Mutating a minibinder against the Blr8224 protein

The site on Blr8224, a protein from Bradyrhizobium, is a largely helical surface where leucine, valine and aromatic side chains lie among charged and polar ones. A binder has to cover the nonpolar parts while accommodating neighbours that are costly to strip of water. The design examined here is a helical minibinder of 66 residues. All structures and binding outcomes are computed predictions, and none has been measured.

Target sequence: MAWGKCAMATELDTIFDVIERHRELSAQHAAAASVSSKLVAGPEFDAADAISEERGLALEEYADVLIHSKPTTLAGVIALSRYVASLPAWLLSDENDWHQSFLRTLADAVDEIGVR

Starting binder sequence: QSEEKLKRIVKFIRYLKKNPEAVEPKKMQYAFKKIVGDEDVYVSTLIDVLEEFIKELEKYLKELKQ

Backbone model:
């Protein structure tokens, strides 16, 4: 029986956790950048700027995880696609061919989920 | 039907993987028309392709619920 090849339950798809983690890292970076933006040059600025930089690097690294994570449900594919499409272009650098990689990830996910 | 068009868009995406030089506005328009066959849709960037992919997925999902 081919029933159930199309998984409709979002609660079984870990892609929603991946999306949420990216949101958390984005918020953490923005908060750190806000702190450093309020300081003048000096040791306090240098410390805050280092934290902002660390969080920016973590966010950038996780963007790679995001665009290579395959959803296991069609609802997950839609959620990931809409989320990535909403991100600013500077976050998803052209130098790593992210557009082609991400579209490949989505196509592979659809094939594994099954569309007749 | 949306399921058939979705499969053609997946085929088009695989074409771009195998032919990275085709990621260029005029070449993408030509290949999309040939592979997907939708004369009313205009794609010139990978974001346009993503938007069409999402649209067809949503149509397919709605049809499964009926």
């Amino acid at each position: 029986m081919a029933w159930g090849k199309c998984a409709m339950a979002t609660e079984l798809d870990t892609i929603f956790d991946v999306i949420e983690r990216h949101r958390e890292l984005s918020a953490q970076h923005a908060a750190a950048a806000s702190v450093s933006s309020k300081l003048v040059a000096g040791p306090e600025f240098d410390a805050a700027d280092a934290i902002s930089e660390e969080r920016g690097l973590a966010l950038e690294e996780y963007a790679d995880v995001l665009i290579h994570s395959k959803p296991t449900t069609l609802a997950g594919v839609i959620a990931l696609s809409r989320y990535v499409a909403s991100l600013p272009a500077w976050l998803l650098s052209d130098e790593n061919d992210w557009h082609q990689s991400f579209l490949r990830t989505l196509a592979d996910a659809v094939d594994e989920i099954g569309v007749r | 039907q949306s399921e058939e068009k979705l499969k053609r868009i997946v085929k088009f995406i695989r074409y771009l993987k195998k032919n990275p030089e085709a990621v260029e506005p005029k070449k993408m328009q030509y290949a999309f028309k040939k592979i997907v066959g939708d004369e009313d849709v205009y794609v010139s960037t990978l974001i346009d392709v993503l938007e069409e992919f999402i649209k067809e997925l949503e149509k397919y999902l709605k049809e499964l619920k009926q």

In the starting model, the binder meets the target with its first and third helices. Each trial is compared with the working design, the best so far, and its mutations are carried forward only if predicted binding improves.

Trial 1 changes binder valine 10 to tryptophan in helix 1 and leucine 64 to aspartate in helix 3. This variant is expected to bind less avidly than the working design. Val10 rests against target Val110, while Leu64 has no lasting contact. The mutant cannot be placed reliably on the target. The large indole may crowd the interface, but its effect cannot be separated from that of the aspartate.

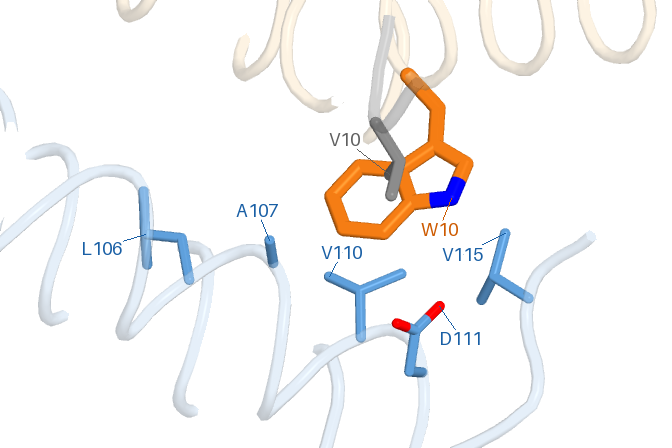
Binder valine 10 to tryptophan, with the old side chain gray, the new one orange, and target residues including Ala107, Val110 and Val115 blue. Here and below, any dashes link polar atoms that lie close in one sampled model; the text counts only contacts that most of the models share.

In trial 2, predicted binding after changing leucine 6 to lysine is worse than that of the working design. Leu6, in helix 1, lies against target Val115, and the lysine variant has no dependable bound arrangement. A charged amine is probably a poor replacement beside valine's methyl groups.

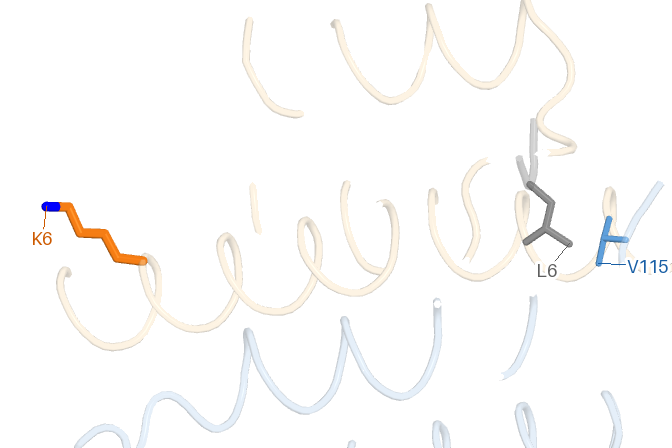
Binder leucine 6 to lysine, laid onto the earlier design's pose beside target Val115.

Were the binder to change tyrosine 60 to alanine, as in trial 3, predicted binding would stay about the same. This helix 3 position loses its contacts with target Leu74 and Val115, and binder Phe53 loses target Val77. The ring apparently adds little despite touching the target. Tyrosine stays.

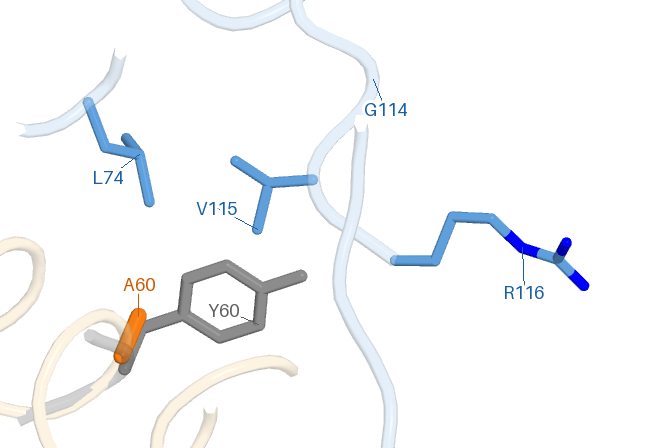
Binder tyrosine 60 to alanine, near target Leu74, Val115 and Arg116.

Trial 4, lysine 17 to arginine, gives essentially no change in computed affinity. In helix 1, Lys17 lies against target Arg104, bringing two positive charges close. Arginine still touches Arg104 and adds a salt bridge to target Asp108, while binder Val49 loses target Leu103. The new ion pair may only just repay the cost of shedding water, and it is not carried forward.

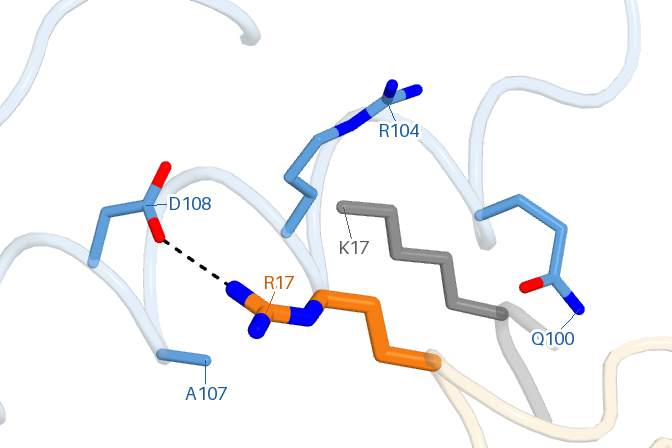
Binder lysine 17 to arginine, near target Gln100, Arg104 and Asp108.

With valine 10 changed to arginine in trial 5, the binder is predicted to hold the target less avidly. The model offers no trustworthy placement to compare with valine's contact on target Val110. Together with trial 1, this suggests that the position suits a compact nonpolar side chain.

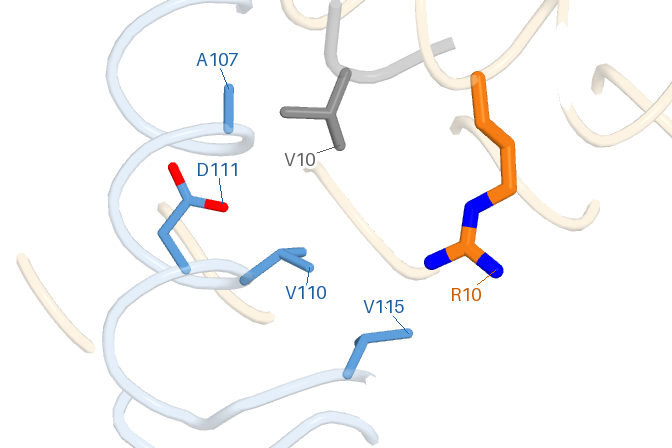
Binder valine 10 to arginine, laid onto the earlier design's pose near target Ala107, Val110 and Asp111.

Trial 6 changes valine 23 to phenylalanine, and modelled binding is far better than that of the working design. From a binder loop, Val23 only grazes target Gln100, whereas the phenyl ring lies against target His99, Gln100 and Leu103. Binder Leu16 gains a contact with Leu103 as Val49 loses one, and binder Leu46 reaches target Trp98. The ring probably buries surface that valine is too short to cover. Phe23 joins the working design.

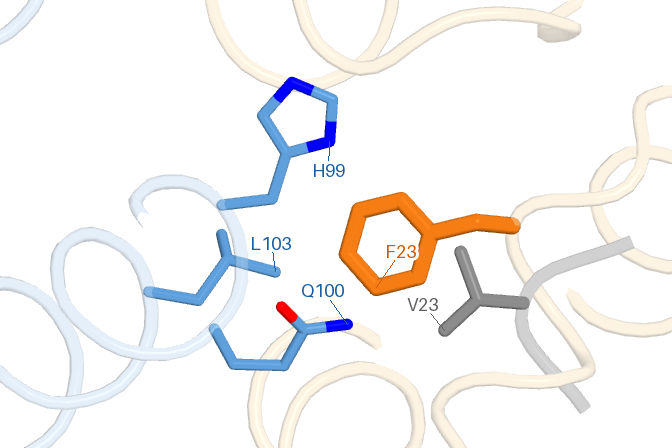
Binder valine 23 to phenylalanine, with target His99, Gln100 and Leu103.

Changing leucine 57 to glutamate, in trial 7, would bring a large loss of predicted binding. Leu57 extends from helix 3 onto target Val77 and Ile78, and with glutamate the complex has no reliable geometry. The likely cause is a carboxylate facing two hydrocarbon side chains that cannot compensate its charge.

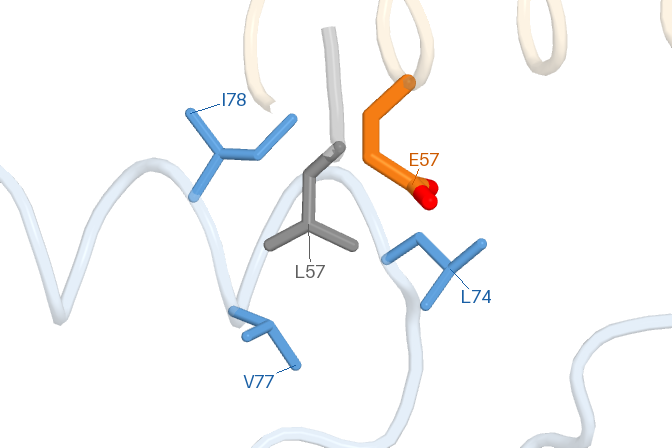
Binder leucine 57 to glutamate, laid onto the earlier design's pose near target Leu74, Val77 and Ile78.

Trial 8 combines lysine 18 to glutamate with leucine 46 to phenylalanine, for a gain in computed affinity. Position 18, in helix 1, makes no persistent target contact in either form. In helix 3, Phe46 touches target Trp98, His99 and Leu103, just as leucine does. The ring may fill this partly aromatic patch more fully, or the charge reversal may help a lysine-rich helix, but neither mutation is tested alone. Both are carried forward.

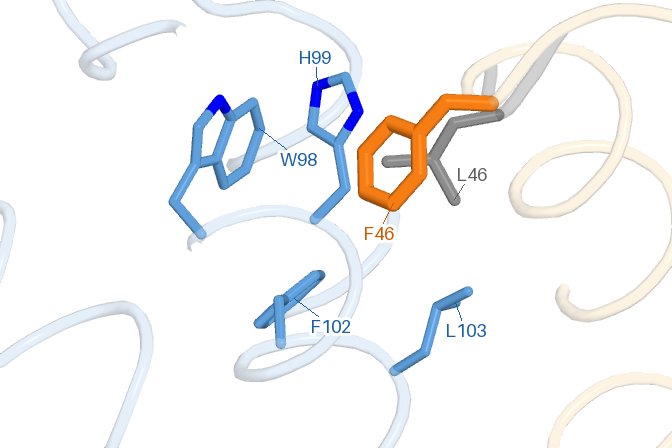
Binder leucine 46 to phenylalanine, with target Trp98, His99, Phe102 and Leu103.

In trial 9, the binder with isoleucine 13 changed to tyrosine is expected to bind less avidly. Ile13, in helix 1, touches target Leu103. Tyrosine keeps that contact and adds target Leu106, but binder Lys7 no longer rests on target Arg116. The bulkier residue may nudge the helix or bury its hydroxyl without a partner.

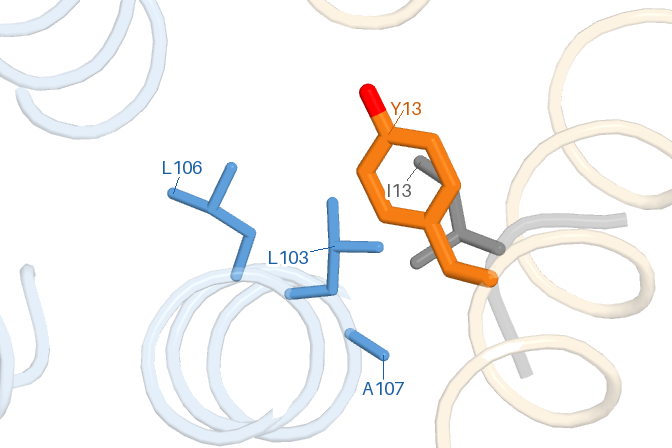
Binder isoleucine 13 to tyrosine, with target Leu103, Leu106 and Ala107.

After trial 10 changes phenylalanine 46 to threonine, predicted binding is worse than that of the working design. Threonine still touches target Trp98, His99 and Leu103, and adds a hydrogen bond to His99. Elsewhere, binder Lys7 loses target Val115, and binder Arg14 loses both its packing against target Ala107 and its salt bridge to Asp108. The hydrogen bond seems a poor trade for a broad nonpolar surface.

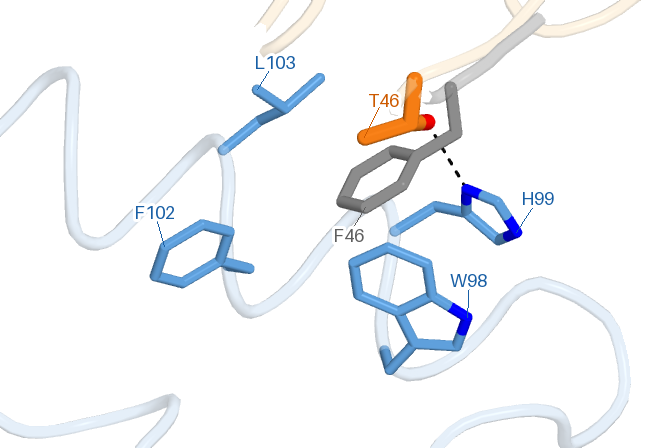
Binder phenylalanine 46 to threonine, with target Trp98, His99, Phe102 and Leu103.

Were the binder to change leucine 61 to phenylalanine, as in trial 11, the expected result would be a loss of binding. Near the end of helix 3, leucine touches target Leu74. The ring touches both Leu74 and Ile78, and binder Ile47 gains target Leu92. These added contacts do not explain the decline.

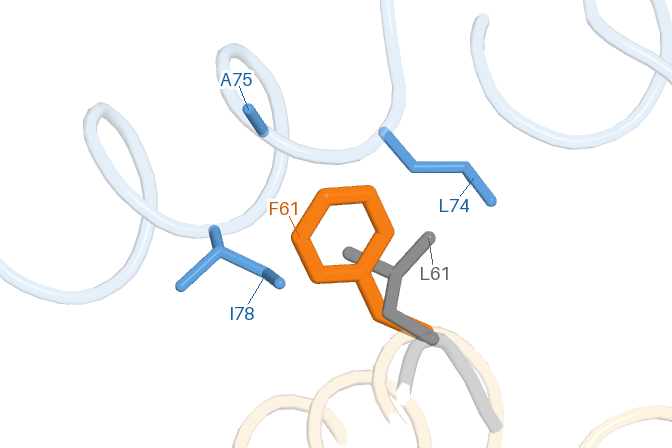
Binder leucine 61 to phenylalanine, with target Leu74, Ala75 and Ile78.

Trial 12 pairs leucine 6 to phenylalanine with phenylalanine 53 to isoleucine, and shows a large loss in computed affinity. Phe6 keeps target Val115 and adds Val110, while binder Leu57 gains target Leu74. In helix 3, however, Phe53 sits firmly against target Val77, Leu106 and Val110, whereas isoleucine only brushes Val77, Ser81, Leu103 and Leu106. An underfilled space at position 53 is a plausible cause, though Phe6 may contribute.

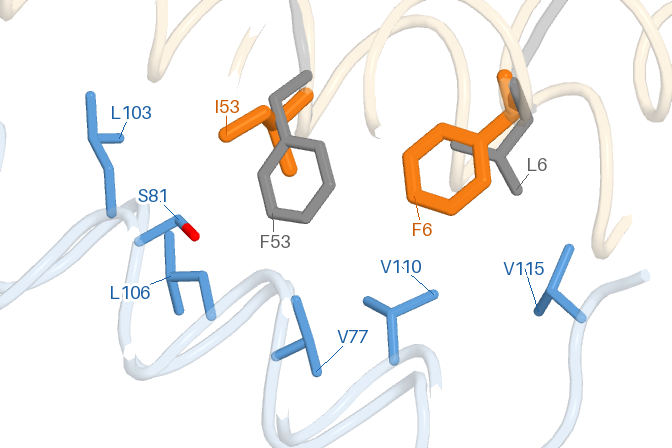
Binder phenylalanine 53 to isoleucine and leucine 6 to phenylalanine, near target Val77, Leu106, Val110 and Val115.

With isoleucine 54 changed to glutamine in trial 13, the binder is predicted to bind far less avidly. Both residues reach from helix 3 to target Ser81 and Arg82, and glutamine adds hydrogen bonds to the serine's side chain and backbone. Binder Lys7 loses target Val115. Despite its polar neighbours, the position appears to need hydrocarbon, perhaps because the new bonds do not repay the cost of dehydrating an amide.

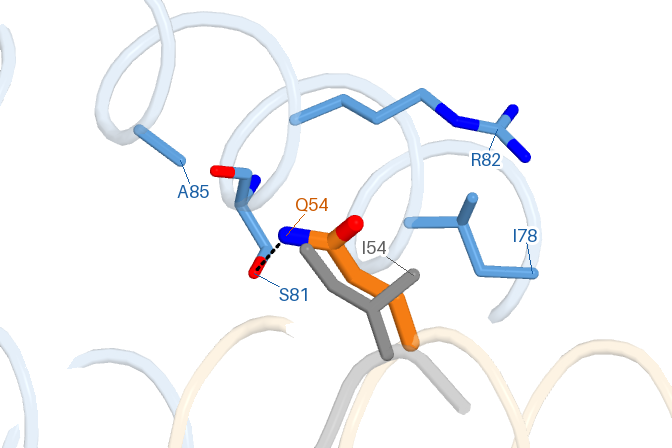
Binder isoleucine 54 to glutamine, with target Ile78, Ser81, Arg82 and Ala85.

In trial 14, modelled binding after changing lysine 7 to tryptophan is worse than that of the working design. Lys7, in helix 1, lies along target Val115 and Arg116 and donates a hydrogen bond to the Arg116 backbone. Tryptophan retains only the packing against Arg116. A flexible, amine-tipped chain probably fits the end of the target better than a rigid ring.

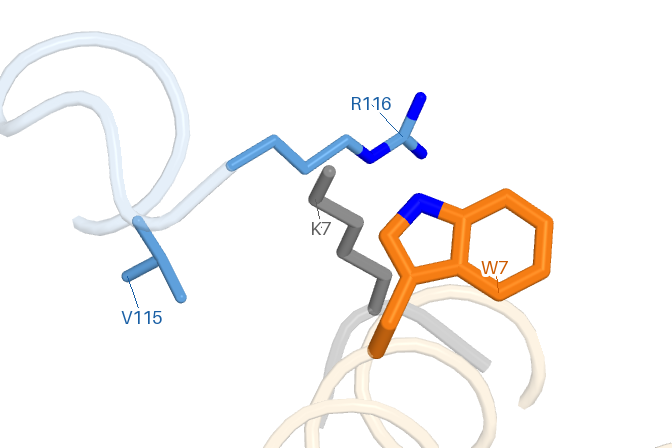
Binder lysine 7 to tryptophan, with target Val115 and Arg116.

Taking on both phenylalanine 23 to tyrosine and glutamate 58 to aspartate, in trial 15, would weaken predicted binding. Tyr23 keeps target His99 and Gln100 and hydrogen bonds to the histidine, but loses Leu103, as does binder Leu16. In helix 3, Asp58 preserves glutamate's contact with target Ile78 and salt bridge to Arg82. Binder Ile47 loses target Ala85, while binder Ile13, Phe46 and Val49 gain target Ala107, Val84 and Leu103, respectively. The hydroxyl may draw the ring away from Leu103, but this trial does not isolate it.

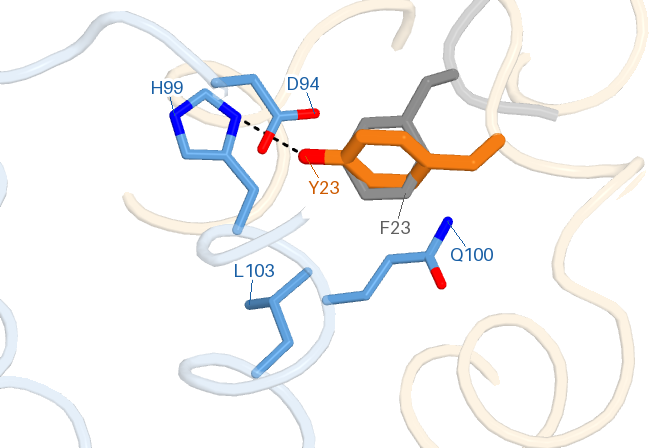
Binder phenylalanine 23 to tyrosine, near target His99, Gln100 and Leu103.

Trial 16, phenylalanine 53 to serine, gives a large loss in computed affinity. Without the ring that spans target Val77, Leu106 and Val110, the binder's position becomes uncertain. This single mutation supports the inference from trial 12 that the patch needs a large nonpolar side chain.

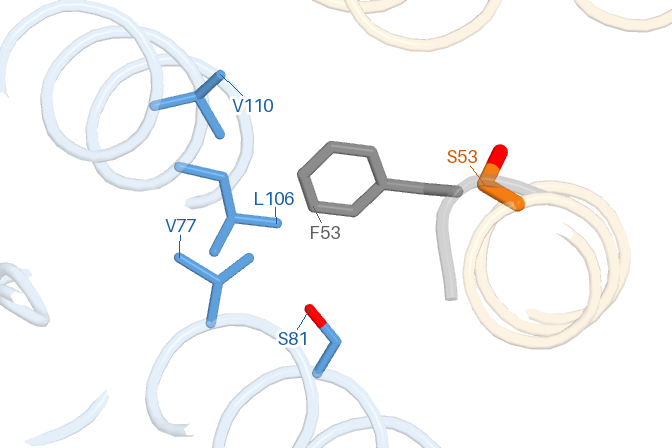
Binder phenylalanine 53 to serine, with target Val77, Ser81, Leu106 and Val110.

In trial 17, the binder with tyrosine 60 changed to lysine is expected to bind about as avidly as the working design. Lysine keeps target Leu74 and Val115 and hydrogen bonds to the backbone of target Arg116. Binder Lys7 gives up its own bond to that backbone and its contact with Val115, so the effects may cancel. As with alanine, the position looks tolerant, and tyrosine stays.

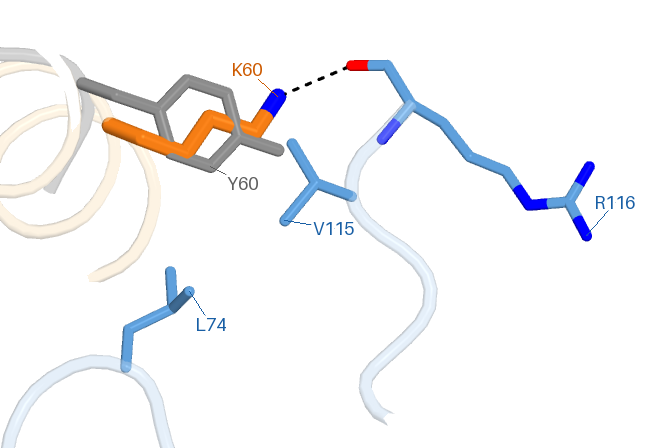
Binder tyrosine 60 to lysine, with target Leu74, Val115 and Arg116.

After trial 18 changes lysine 17 to alanine, predicted binding is better than that of the working design. Lysine touches only target Arg104. Alanine also meets target Gln100 and Leu103, and its backbone hydrogen bonds to Gln100. Binder Val10 gains target Ala107, while binder Lys7 and Glu58 lose their packing against target Arg116 and Ile78, respectively. A small neutral residue may let helix 1 settle closer than the long, positive lysine or arginine allows. Ala17 is carried forward.

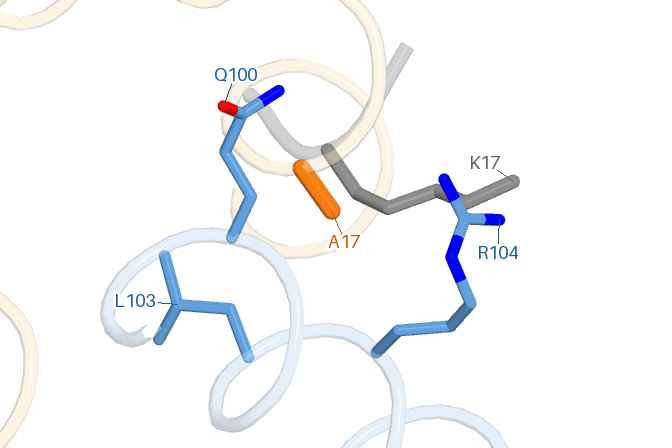
Binder lysine 17 to alanine, with target Gln100, Leu103 and Arg104.

Were the binder to change glutamate 58 to aspartate alone, as in trial 19, predicted binding would be essentially unchanged. The shorter side chain loses the salt bridge to target Arg82 and only skims Ile78, so that ion pair appears dispensable. This points toward Tyr23 as the liability in trial 15, although the working design has since changed. Glutamate stays.

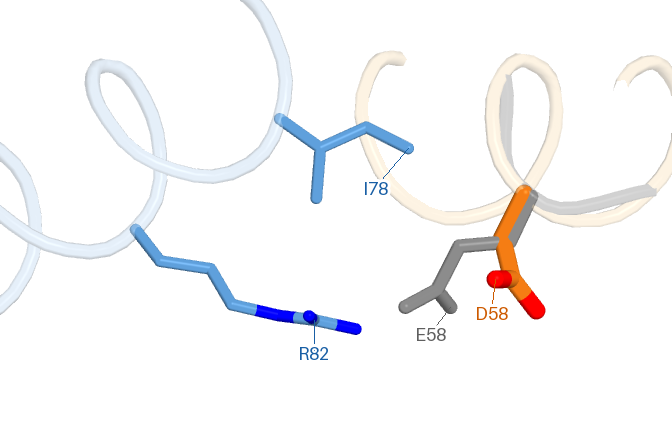
Binder glutamate 58 to aspartate, with target Ile78 and Arg82.

The best design overall is that of trial 18, which carries lysine 17 to alanine, lysine 18 to glutamate, valine 23 to phenylalanine and leucine 46 to phenylalanine. It is predicted to bind far better than the start, and its interface is modelled with confidence.

Final binder sequence: QSEEKLKRIVKFIRYLAENPEAFEPKKMQYAFKKIVGDEDVYVSTFIDVLEEFIKELEKYLKELKQ

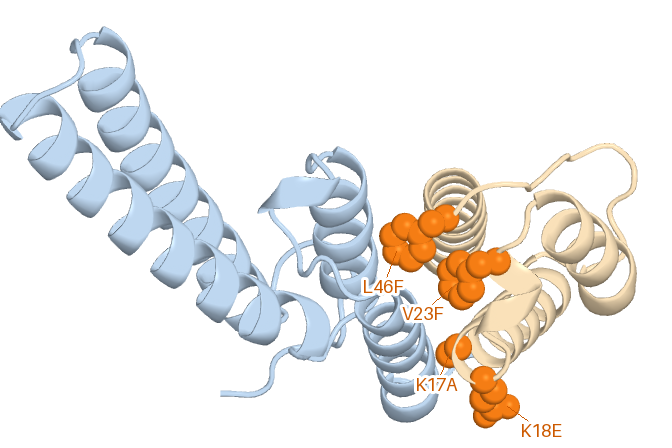
The whole final complex, with the target pale blue, the binder pale orange and the side chains that differ from the start as orange spheres.

The predictions favor a binder whose third helix presents a nonpolar face, with Phe53 against target Val77, Leu106 and Val110, Ile54 against Ser81 and Arg82, and Leu57 against Val77 and Ile78. A polar or charged replacement at each of these binder positions causes a large predicted loss. Around target His99 and Leu103, the predictions favor phenylalanine at binder position 23, the largest single gain, and phenylalanine over threonine at 46. Whether Phe46 or Glu18 accounts for their joint gain remains open.

On binder helix 1, the favored pattern is nonpolar residues of modest size at 6, 10 and 13, a flexible lysine at 7, and a small neutral residue at 17. Binder Arg14 forms salt bridges with target Asp108 and Asp111, though no trial tests their worth. Binder positions 58 and 60 tolerate the substitutions tried. The changes to avoid are positive charge at 6 or 10, aromatic bulk at 7, 13 or 61, and giving up nonpolar packing for a hydrogen bond at 46, 54 and probably 23.